# Substitutions in a minibinder against a Plasmodium methyltransferase

The target was protein-L-isoaspartate(D-aspartate) O-methyltransferase from Plasmodium.

Target sequence: MPVYISHGVTISSPHMHALSLKRLMDVLKPGSRAMDVGSGSGYITVCMAMRTKVLENKDSFVIGLERVKDVANFSLENIKRDKPELLHLDNFKIIHKNIYQVSEQEKEQLGLFDAIHVGASASELPQILIDLLAENGKLIIPLDEGYTQVLYEITKINGKIIKDRLFDVCFVTLKKN

Starting minibinder: GLSDKEQDFADFFLEVYQFQFKKVKNKPGSKAYNDLLNEVESFFMSFFGDYDLMLEFKEKVMSV

Predicted starting complex, target first:
Amino acid sequence: MPVYISHGVTISSPHMHALSLKRLMDVLKPGSRAMDVGSGSGYITVCMAMRTKVLENKDSFVIGLERVKDVANFSLENIKRDKPELLHLDNFKIIHKNIYQVSEQEKEQLGLFDAIHVGASASELPQILIDLLAENGKLIIPLDEGYTQVLYEITKINGKIIKDRLFDVCFVTLKKN
Amino acid sequence: GLSDKEQDFADFFLEVYQFQFKKVKNKPGSKAYNDLLNEVESFFMSFFGDYDLMLEFKEKVMSV
């Protein structure tokens, strides 16, 4: 198994992962820069790495951010078992990091991303993700809407944010701490 | 007919599942083997809505 998905309470069926990736496919190309926030088991992160061809194209960059240390380690164990060649790359990383705790200096060092996937819900669209989104980039994120959560596709076109409502979902909430 | 985007998406997940199958192909009948094939069937059946296309792609996954 390249990435064995252990989706306790947080991750929907494989069909939901596929639909999220389907929306991102146009911006996941060889040479693209991609970020997976709340990388969990590492499944989406590895799919992004395969799609962007990080092994074959040094311009590609894929990074997974996971705020829970044990979950970040779990993803690394999965990758070590299933696709260990990714762990020796300079353009593929899984890091123990909370997206809300990315400093301005870290934001500048990261640069911009063509594709951003968020694997946990937020109460509102975090400005840090908008700041990290490249022109013509796509962000897939669940947002709270009252008693339900809705998956959104966010695009940046000519500097403007366009929100496209996809469907109702159930994700764990992004934590600021 | 699959559209270009549908074909691209199907081809990508064929690659993903071929990669996964290579890890379990020598352990037929194991839980991991059976679980992966059930996931492959479910994914392609849901995506295509067509039993024959699902079987075609499942066969391609298993051919690695």
């Amino acid at each position: 198994m390249p990435v064995y998905i252990s989706h306790g309470v947080t991750i929907s069926s494989p069909h939901m992962h596929a639909l999220s990736l389907k929306r991102l496919m146009d911006v996941l190309k060889p040479g693209s820069r991609a970020m997976d926030v709340g990388s969990g088991s590492g499944y989406i992160t590895v799919c992004m790495a395969m799609r962007t061809k990080v092994l074959e194209n040094k311009d590609s960059f894929v990074i997974g951010l996971e705020r829970v240390k044990d979950v970040a380690n779990f993803s690394l164990e999965n990758i070590k078992r299933d696709k260990p060649e990714l762990l020796h790359l300079d353009n593929f990383k899984i890091i123990h990091k909370n997206i809300y705790q990315v400093s301005e200096q870290e934001k500048e060092q990261l640069g911009l991303f063509d594709a951003i996937h968020v694997g946990a819900s937020a109460s509102e669209l975090p400005q840090i993700l908008i700041d990290l989104l490249a022109e013509n980039g796509k962000l897939i994120i669940p947002l709270d809407e009252g008693y339900t959560q809705v998956l959104y596709e966010i695009t940046k076109i000519n500097g403007k944010i366009i929100k496209d409502r996809l469907f109702d979902v159930c994700f764990v909430t992004l934590k600021k701490n | 007919g699959l559209s270009d985007k549908e074909q691209d998406f199907a081809d990508f997940f064929l690659e993903v599942y071929q990669f996964q199958f290579k890890k379990v192909k020598n352990k037929p009948g194991s839980k991991a083997y059976n679980d992966l094939l059930n996931e492959v069937e479910s994914f392609f059946m849901s995506f295509f809505g067509d039993y024959d296309l699902m079987l075609e792609f499942k066969e391609k996954v298993m051919s690695v």

All structures and binding outcomes below were computed, and none was measured experimentally.

## 1. Y17W and S42D

Relative to the starting design, the first reference, Y17W with S42D was predicted to diminish binding. Binder Tyr17 had made no lasting target contact, whereas Ser42, on helix 2, had hydrogen-bonded to target His15. Aspartate may have disturbed that bond, or tryptophan the binder's own packing, but the variant could not be placed reliably.

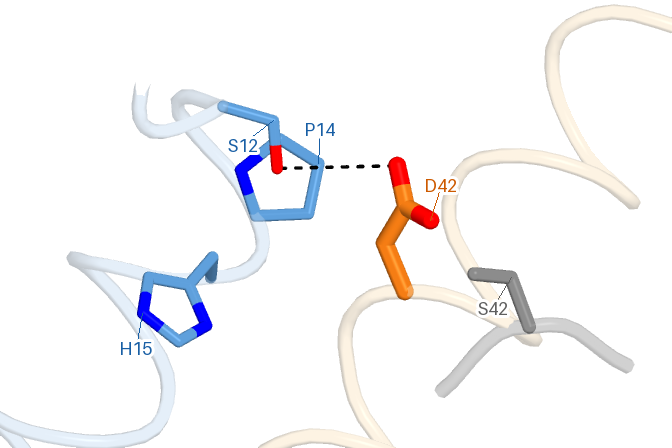
S42D near target Ser12, Pro14 and His15, with the old side chain gray, the new one orange and target residues blue. Dashes in these pictures mark polar contacts in a single prediction; a bond that most other predictions lack is treated as absent in the text.

## 2. E15K and K23E

The charge reversals E15K and K23E were also predicted to diminish binding. On helix 1, binder Glu15 had touched target Met50 and formed a salt bridge with Lys53, while binder Lys23 had rested against target Asp82. The variant's position was uncertain, but each substitution plausibly brought like charges together.

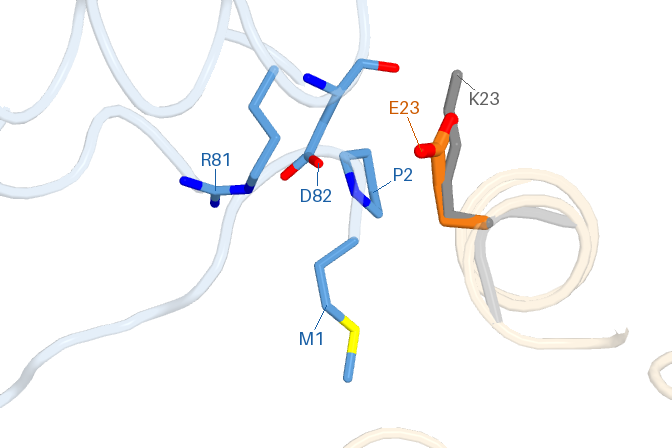
K23E overlaid on the earlier pose, near target Arg81 and Asp82.

## 3. F12G and Q20F

A large drop in predicted binding followed F12G and Q20F. Binder Phe12 had nestled among target Met25, Cys47, Met50 and Arg51, while Gln20 had only grazed target Tyr43. No dependable complex emerged. Glycine removes the ring and destabilizes helices, making F12G the likelier cause, although it was not tested alone.

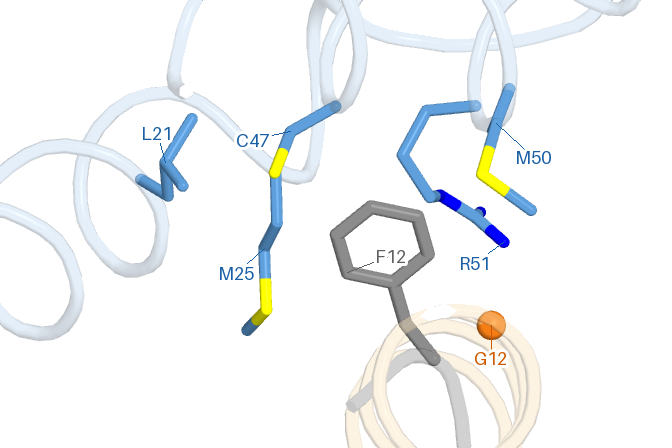
F12G among target Leu21, Met25, Cys47, Met50 and Arg51.

## 4. D8S and F19M

Together, D8S and F19M were predicted to diminish binding. Binder Asp8 had formed a salt bridge with target Arg51, which neutral serine cannot do, and Phe19 had lain against target Asp82 and Lys83. With the new arrangement unresolved, methionine's effect could not be separated from that of the missing charge.

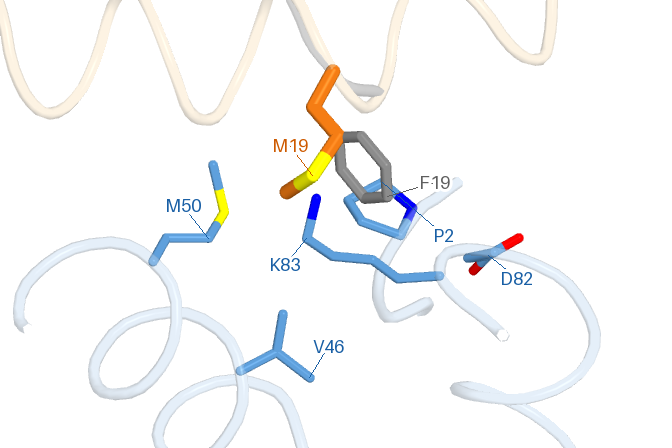
F19M overlaid on the earlier pose, near target Met50, Asp82 and Lys83.

## 5. N34D and F47L

N34D and F47L, both in helix 2, were predicted to boost binding, and the variant became the reference. Binder position 34 had no persistent target contact before or after, and Leu47 brushed target Lys22 just as Phe47 had. The contacts did not explain the gain.

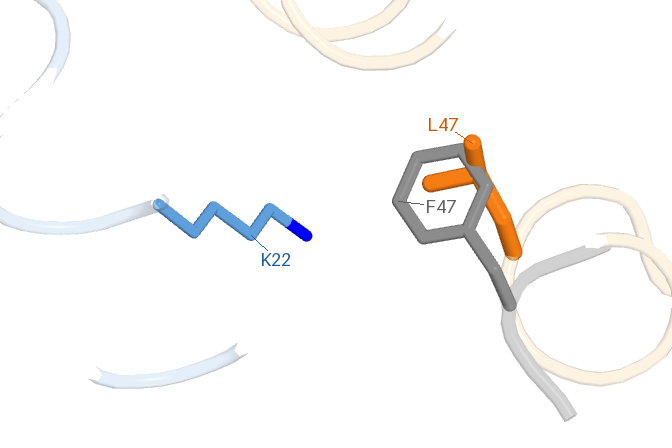
F47L beside target Lys22.

## 6. D8V and V16T

Introducing D8V and V16T sharply diminished predicted binding. Binder Val16 had sat against target Cys47 and Met50, and threonine, though similar in shape, would bring a hydroxyl to this nonpolar patch. Valine at position 8 could not form the salt bridge to target Arg51. Either might explain why the complex was poorly defined.

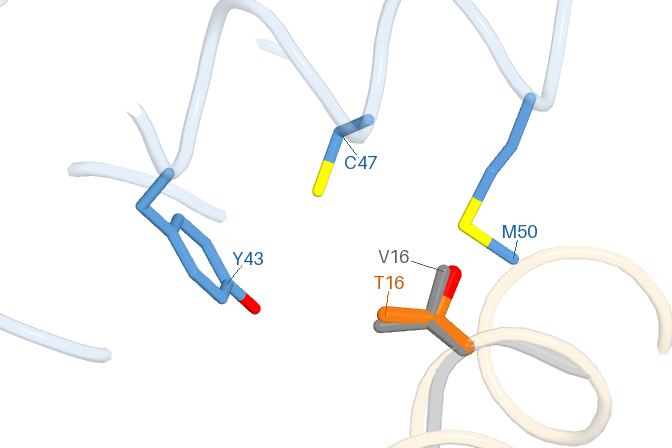
V16T overlaid on the earlier pose, near target Tyr43, Cys47 and Met50.

## 7. F9D and F13R

F9D with F13R was predicted to diminish binding severely. Binder Phe9 had covered target Ala18, Lys22 and Met25, and Phe13 had met target Ala18 and Leu21. No trustworthy placement was found, probably because burying charges against this largely hydrophobic surface is costly.

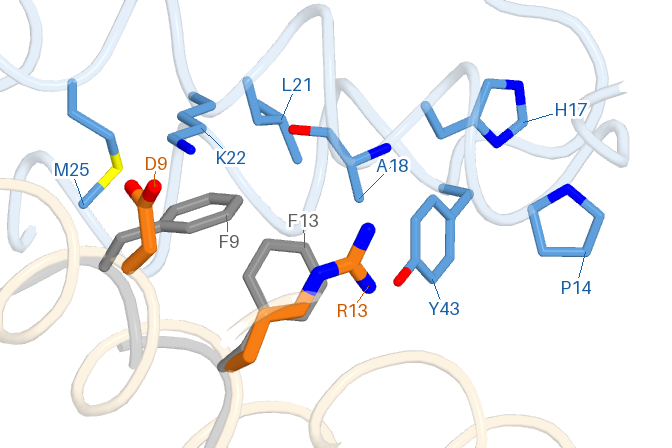
F9D and F13R overlaid on the earlier pose, near target Ala18, Leu21, Lys22 and Met25.

## 8. V16P and K23F

Predicted binding fell steeply with V16P and K23F. Binder Val16 had engaged target Cys47 and Met50, and Lys23 had hydrogen-bonded to the backbone of target Asp82. The variant's orientation remained unclear, but proline would be expected to kink helix 1, and a phenylalanine side chain cannot donate that bond.

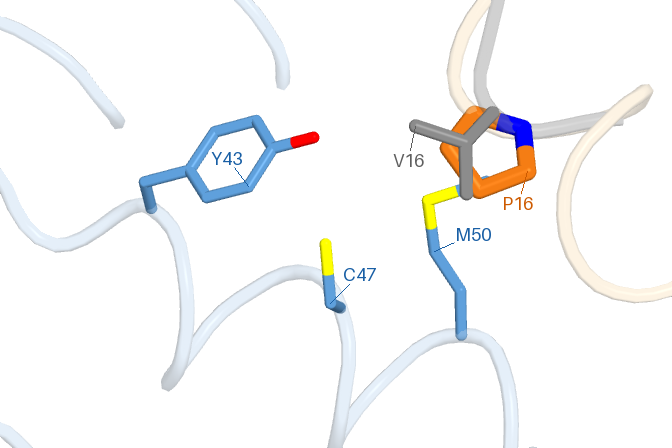
V16P overlaid on the earlier pose, near target Tyr43, Cys47 and Met50.

## 9. F13M and F19L

The pair F13M and F19L was predicted to boost binding and was carried into the new reference. Binder Met13 made only light contact with target Ala18, Leu21 and Tyr43, where Phe13 had pressed against the first two. Leu19 met target Met50 instead of Asp82 and Lys83, and binder Glu15 lost its salt bridge to target Lys53. Smaller nonpolar side chains may have seated helix 1 better, but neither substitution could be credited alone.

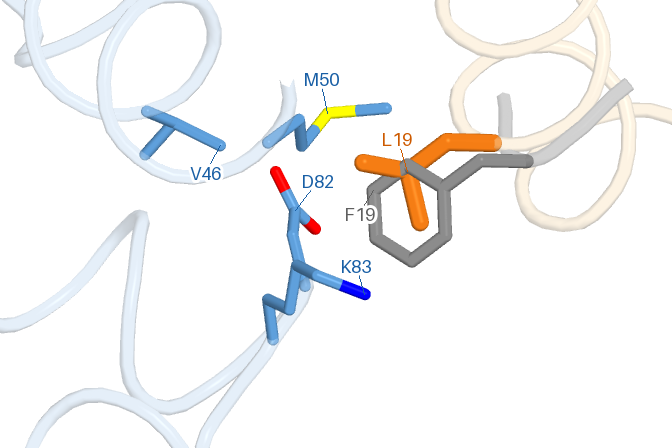
F19L near target Val46, Met50, Asp82 and Lys83.

## 10. F9Y and E39P

With F9Y and E39P, binding was predicted to diminish. Binder Tyr9 hydrogen-bonded to the backbone of target Ala18 and kept Lys22 and Met25, but lost the contact Phe9 had with Leu21. In helix 2, Pro39 only skimmed target Pro14, against which Glu39 had rested. Binder Leu19 also left target Met50. These losses apparently outweighed the new bond and gains elsewhere, including binder Phe12 reaching target Leu21.

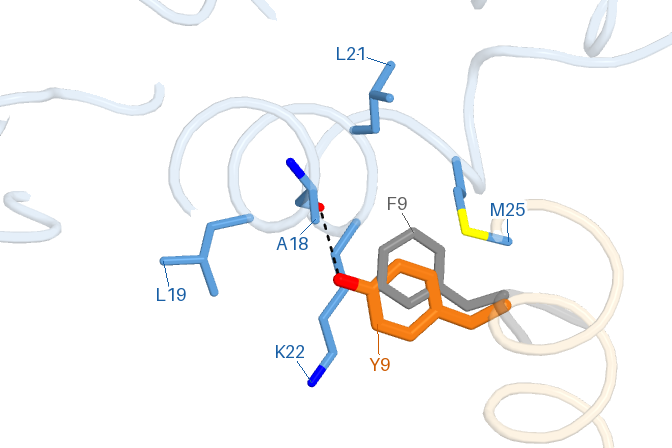
F9Y among target Ala18, Leu21, Lys22 and Met25.

## 11. A32E and L55E

A32E and L55E left predicted binding essentially unchanged, and neither was retained at this step. These binder positions, in helices 2 and 3, had no sustained target contact before or after, which probably explains their tolerance of charge. A new contact between binder Leu47 and target Leu19 brought no evident benefit.

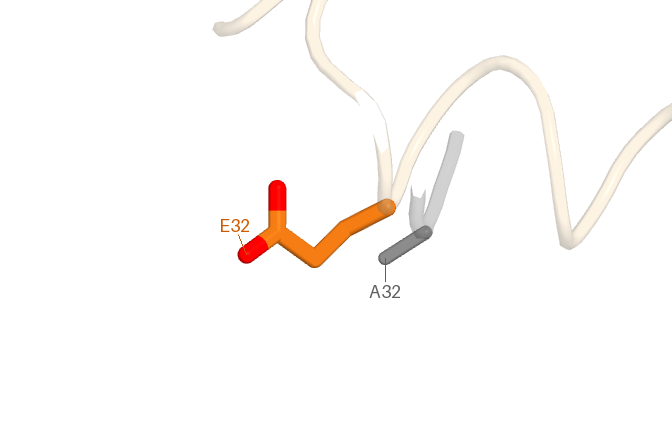
A32E, with no target residue close enough to be drawn.

## 12. D8N and M13Q

Substituting D8N and M13Q was predicted to diminish binding greatly. Asparagine kept the shape of binder Asp8 but lacked the charge that had paired with target Arg51. Glutamine made position 13 polar where methionine had lightly touched target Ala18, Leu21 and Tyr43. The complex was left ill defined, suggesting that similar size was not enough at one or both sites.

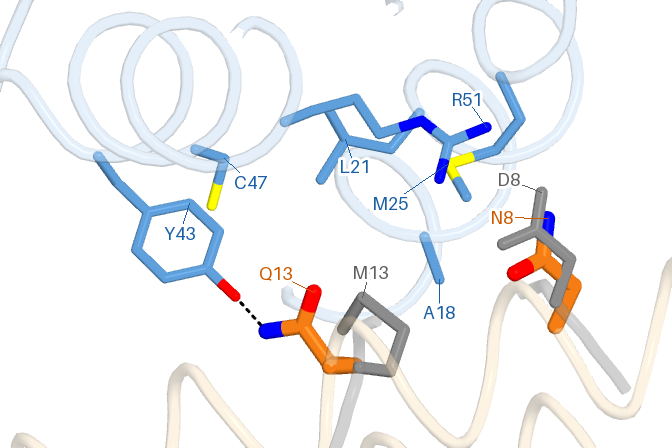
M13Q and D8N near target Ala18, Leu21, Tyr43 and Arg51.

## 13. F9H and S42R

A steep decline in predicted binding accompanied F9H and S42R. Binder His9 kept only target Met25 from the patch Phe9 had covered, while Arg42, like Ser42, scarcely reached target His15. Binder Phe12 and Val16 lost target Met50, and Lys23 lost target Asp82, although other contacts appeared, including a hydrogen bond from binder Gln20 to target Tyr43. The smaller, more polar ring may have anchored the helix poorly.

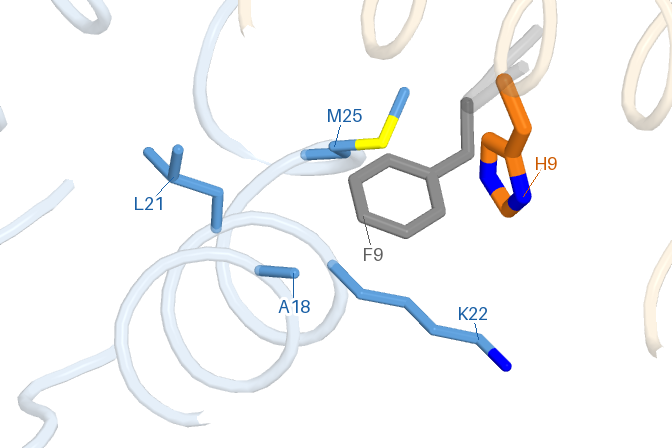
F9H among target Ala18, Leu21, Lys22 and Met25.

## 14. D8A and F12Y

D8A combined with F12Y was predicted to diminish binding substantially. Alanine removed the binder's charged partner for target Arg51, and tyrosine added a hydroxyl to the ring lodged among target Met25, Cys47, Met50 and Arg51. No reliable structure resulted. Every variant lacking Asp8 had fared worse, which pointed to the salt bridge, although each carried a second substitution.

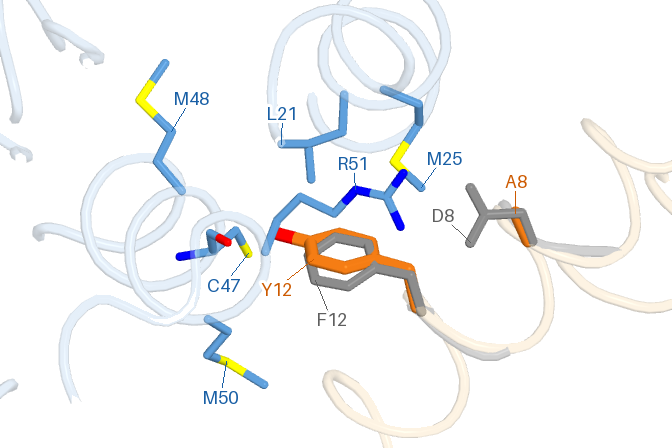
F12Y and D8A overlaid on the earlier pose, near target Met25, Cys47, Met50 and Arg51.

## 15. F9L and E15P

F9L and E15P markedly diminished predicted binding. Binder Leu9 kept the target partners of Phe9 (Ala18, Leu21, Lys22 and Met25), but Pro15, a likely helix breaker, lost the contact Glu15 had with target Met50. The binder shifted, taking its Val16 off target Tyr43 and Cys47 and its Leu19 off target Met50. Binder Glu6 gained a salt bridge to target Lys22, while binder Lys5 approached the like-charged target Lys138.

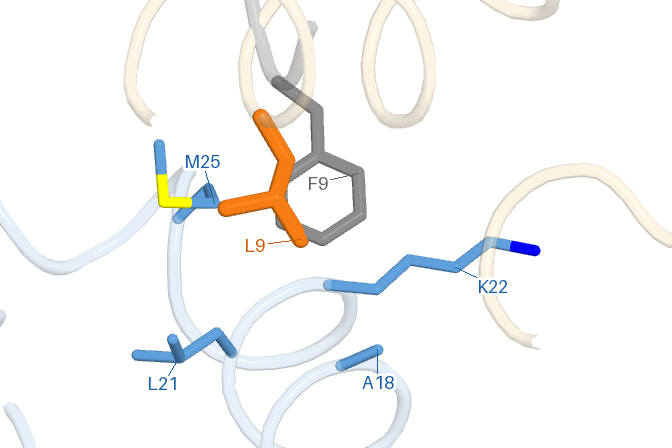
F9L among target Ala18, Leu21, Lys22 and Met25.

## 16. F9L and S42N

Paired with S42N, F9L was again predicted to diminish binding strongly. Binder Leu9 retained the same partners, and Asn42 settled against target Pro14, whereas Ser42 had grazed His15. The binder moved much as before: its Val16 left target Tyr43 and Cys47, and its Lys5 neared target Lys138. Binder Glu15 also lost target Met50. A similar shift without proline implicated the shared leucine, suggesting that the phenyl ring held helix 1 in position.

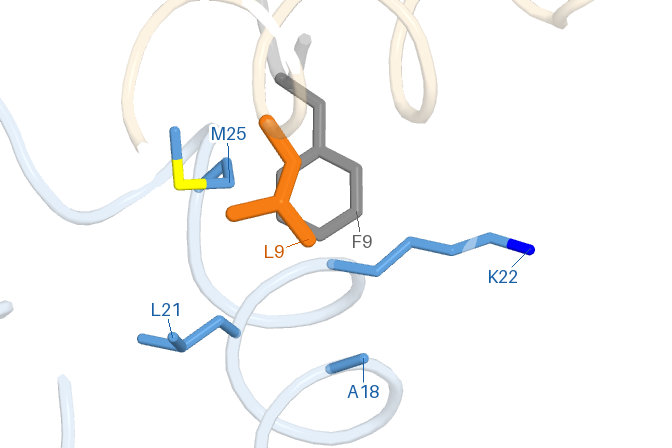
F9L beside target Ala18, Leu21, Lys22 and Met25.

## 17. K23R and A32E

K23R and A32E were predicted to boost binding, and both were kept. Binder Lys23 had touched target Asp82 and, in this reference, hydrogen-bonded to the backbone of Arg81. Arg23 instead formed a salt bridge with Asp82 and lay against Arg81 despite their like charges, an arrangement that arginine's flat guanidinium group can tolerate. Binder position 32 still had no stable target contact, so K23R was the more plausible contributor, though it was not isolated.

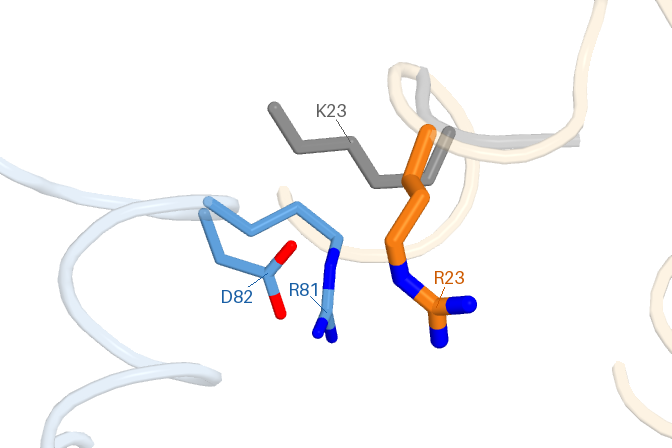
K23R beside target Arg81 and Asp82.

## What the predictions favored

The design from step 17 was the best overall. It carried F13M, F19L, K23R, A32E, N34D and F47L, had a confidently modelled interface, and was predicted to bind far better than the start.

Final minibinder: GLSDKEQDFADFMLEVYQLQFKRVKNKPGSKEYDDLLNEVESFFMSLFGDYDLMLEFKEKVMSV

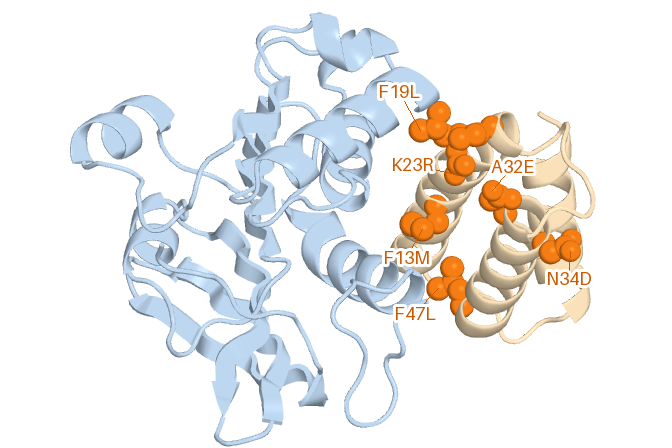
The final complex, with the target pale blue, the binder pale orange and side chains differing from the start as orange spheres.

Helix 1 carried most of the interface, and the predictions favored a hydrophobic face on it. They preferred phenylalanine at binder position 9, against target Leu21, Lys22 and Met25, and at position 12, against target Met25, Cys47, Met50 and Arg51. Valine suited position 16, beside target Tyr43, Cys47 and Met50. Methionine at 13 and leucine at 19, the latter meeting target Met50 and Lys83, were favored as a pair.

Complementary charges flanked this face: binder Asp8 for target Arg51, and binder Arg23 for target Asp82. Binder Glu15 touched target Met50, and Gln20 hydrogen-bonded to target Tyr43. From helix 2, Glu39 and Phe43 met target Pro14 and Ala18.

Because substitutions came in pairs, individual preferences remained inferences. With that caveat, the predictions argued against removing the charge at position 8, reversing charges at 15 and 23, or replacing Phe9, Phe12 or Ser42. They also disfavored polar side chains at 13 and 16, and proline or glycine within the binding helix.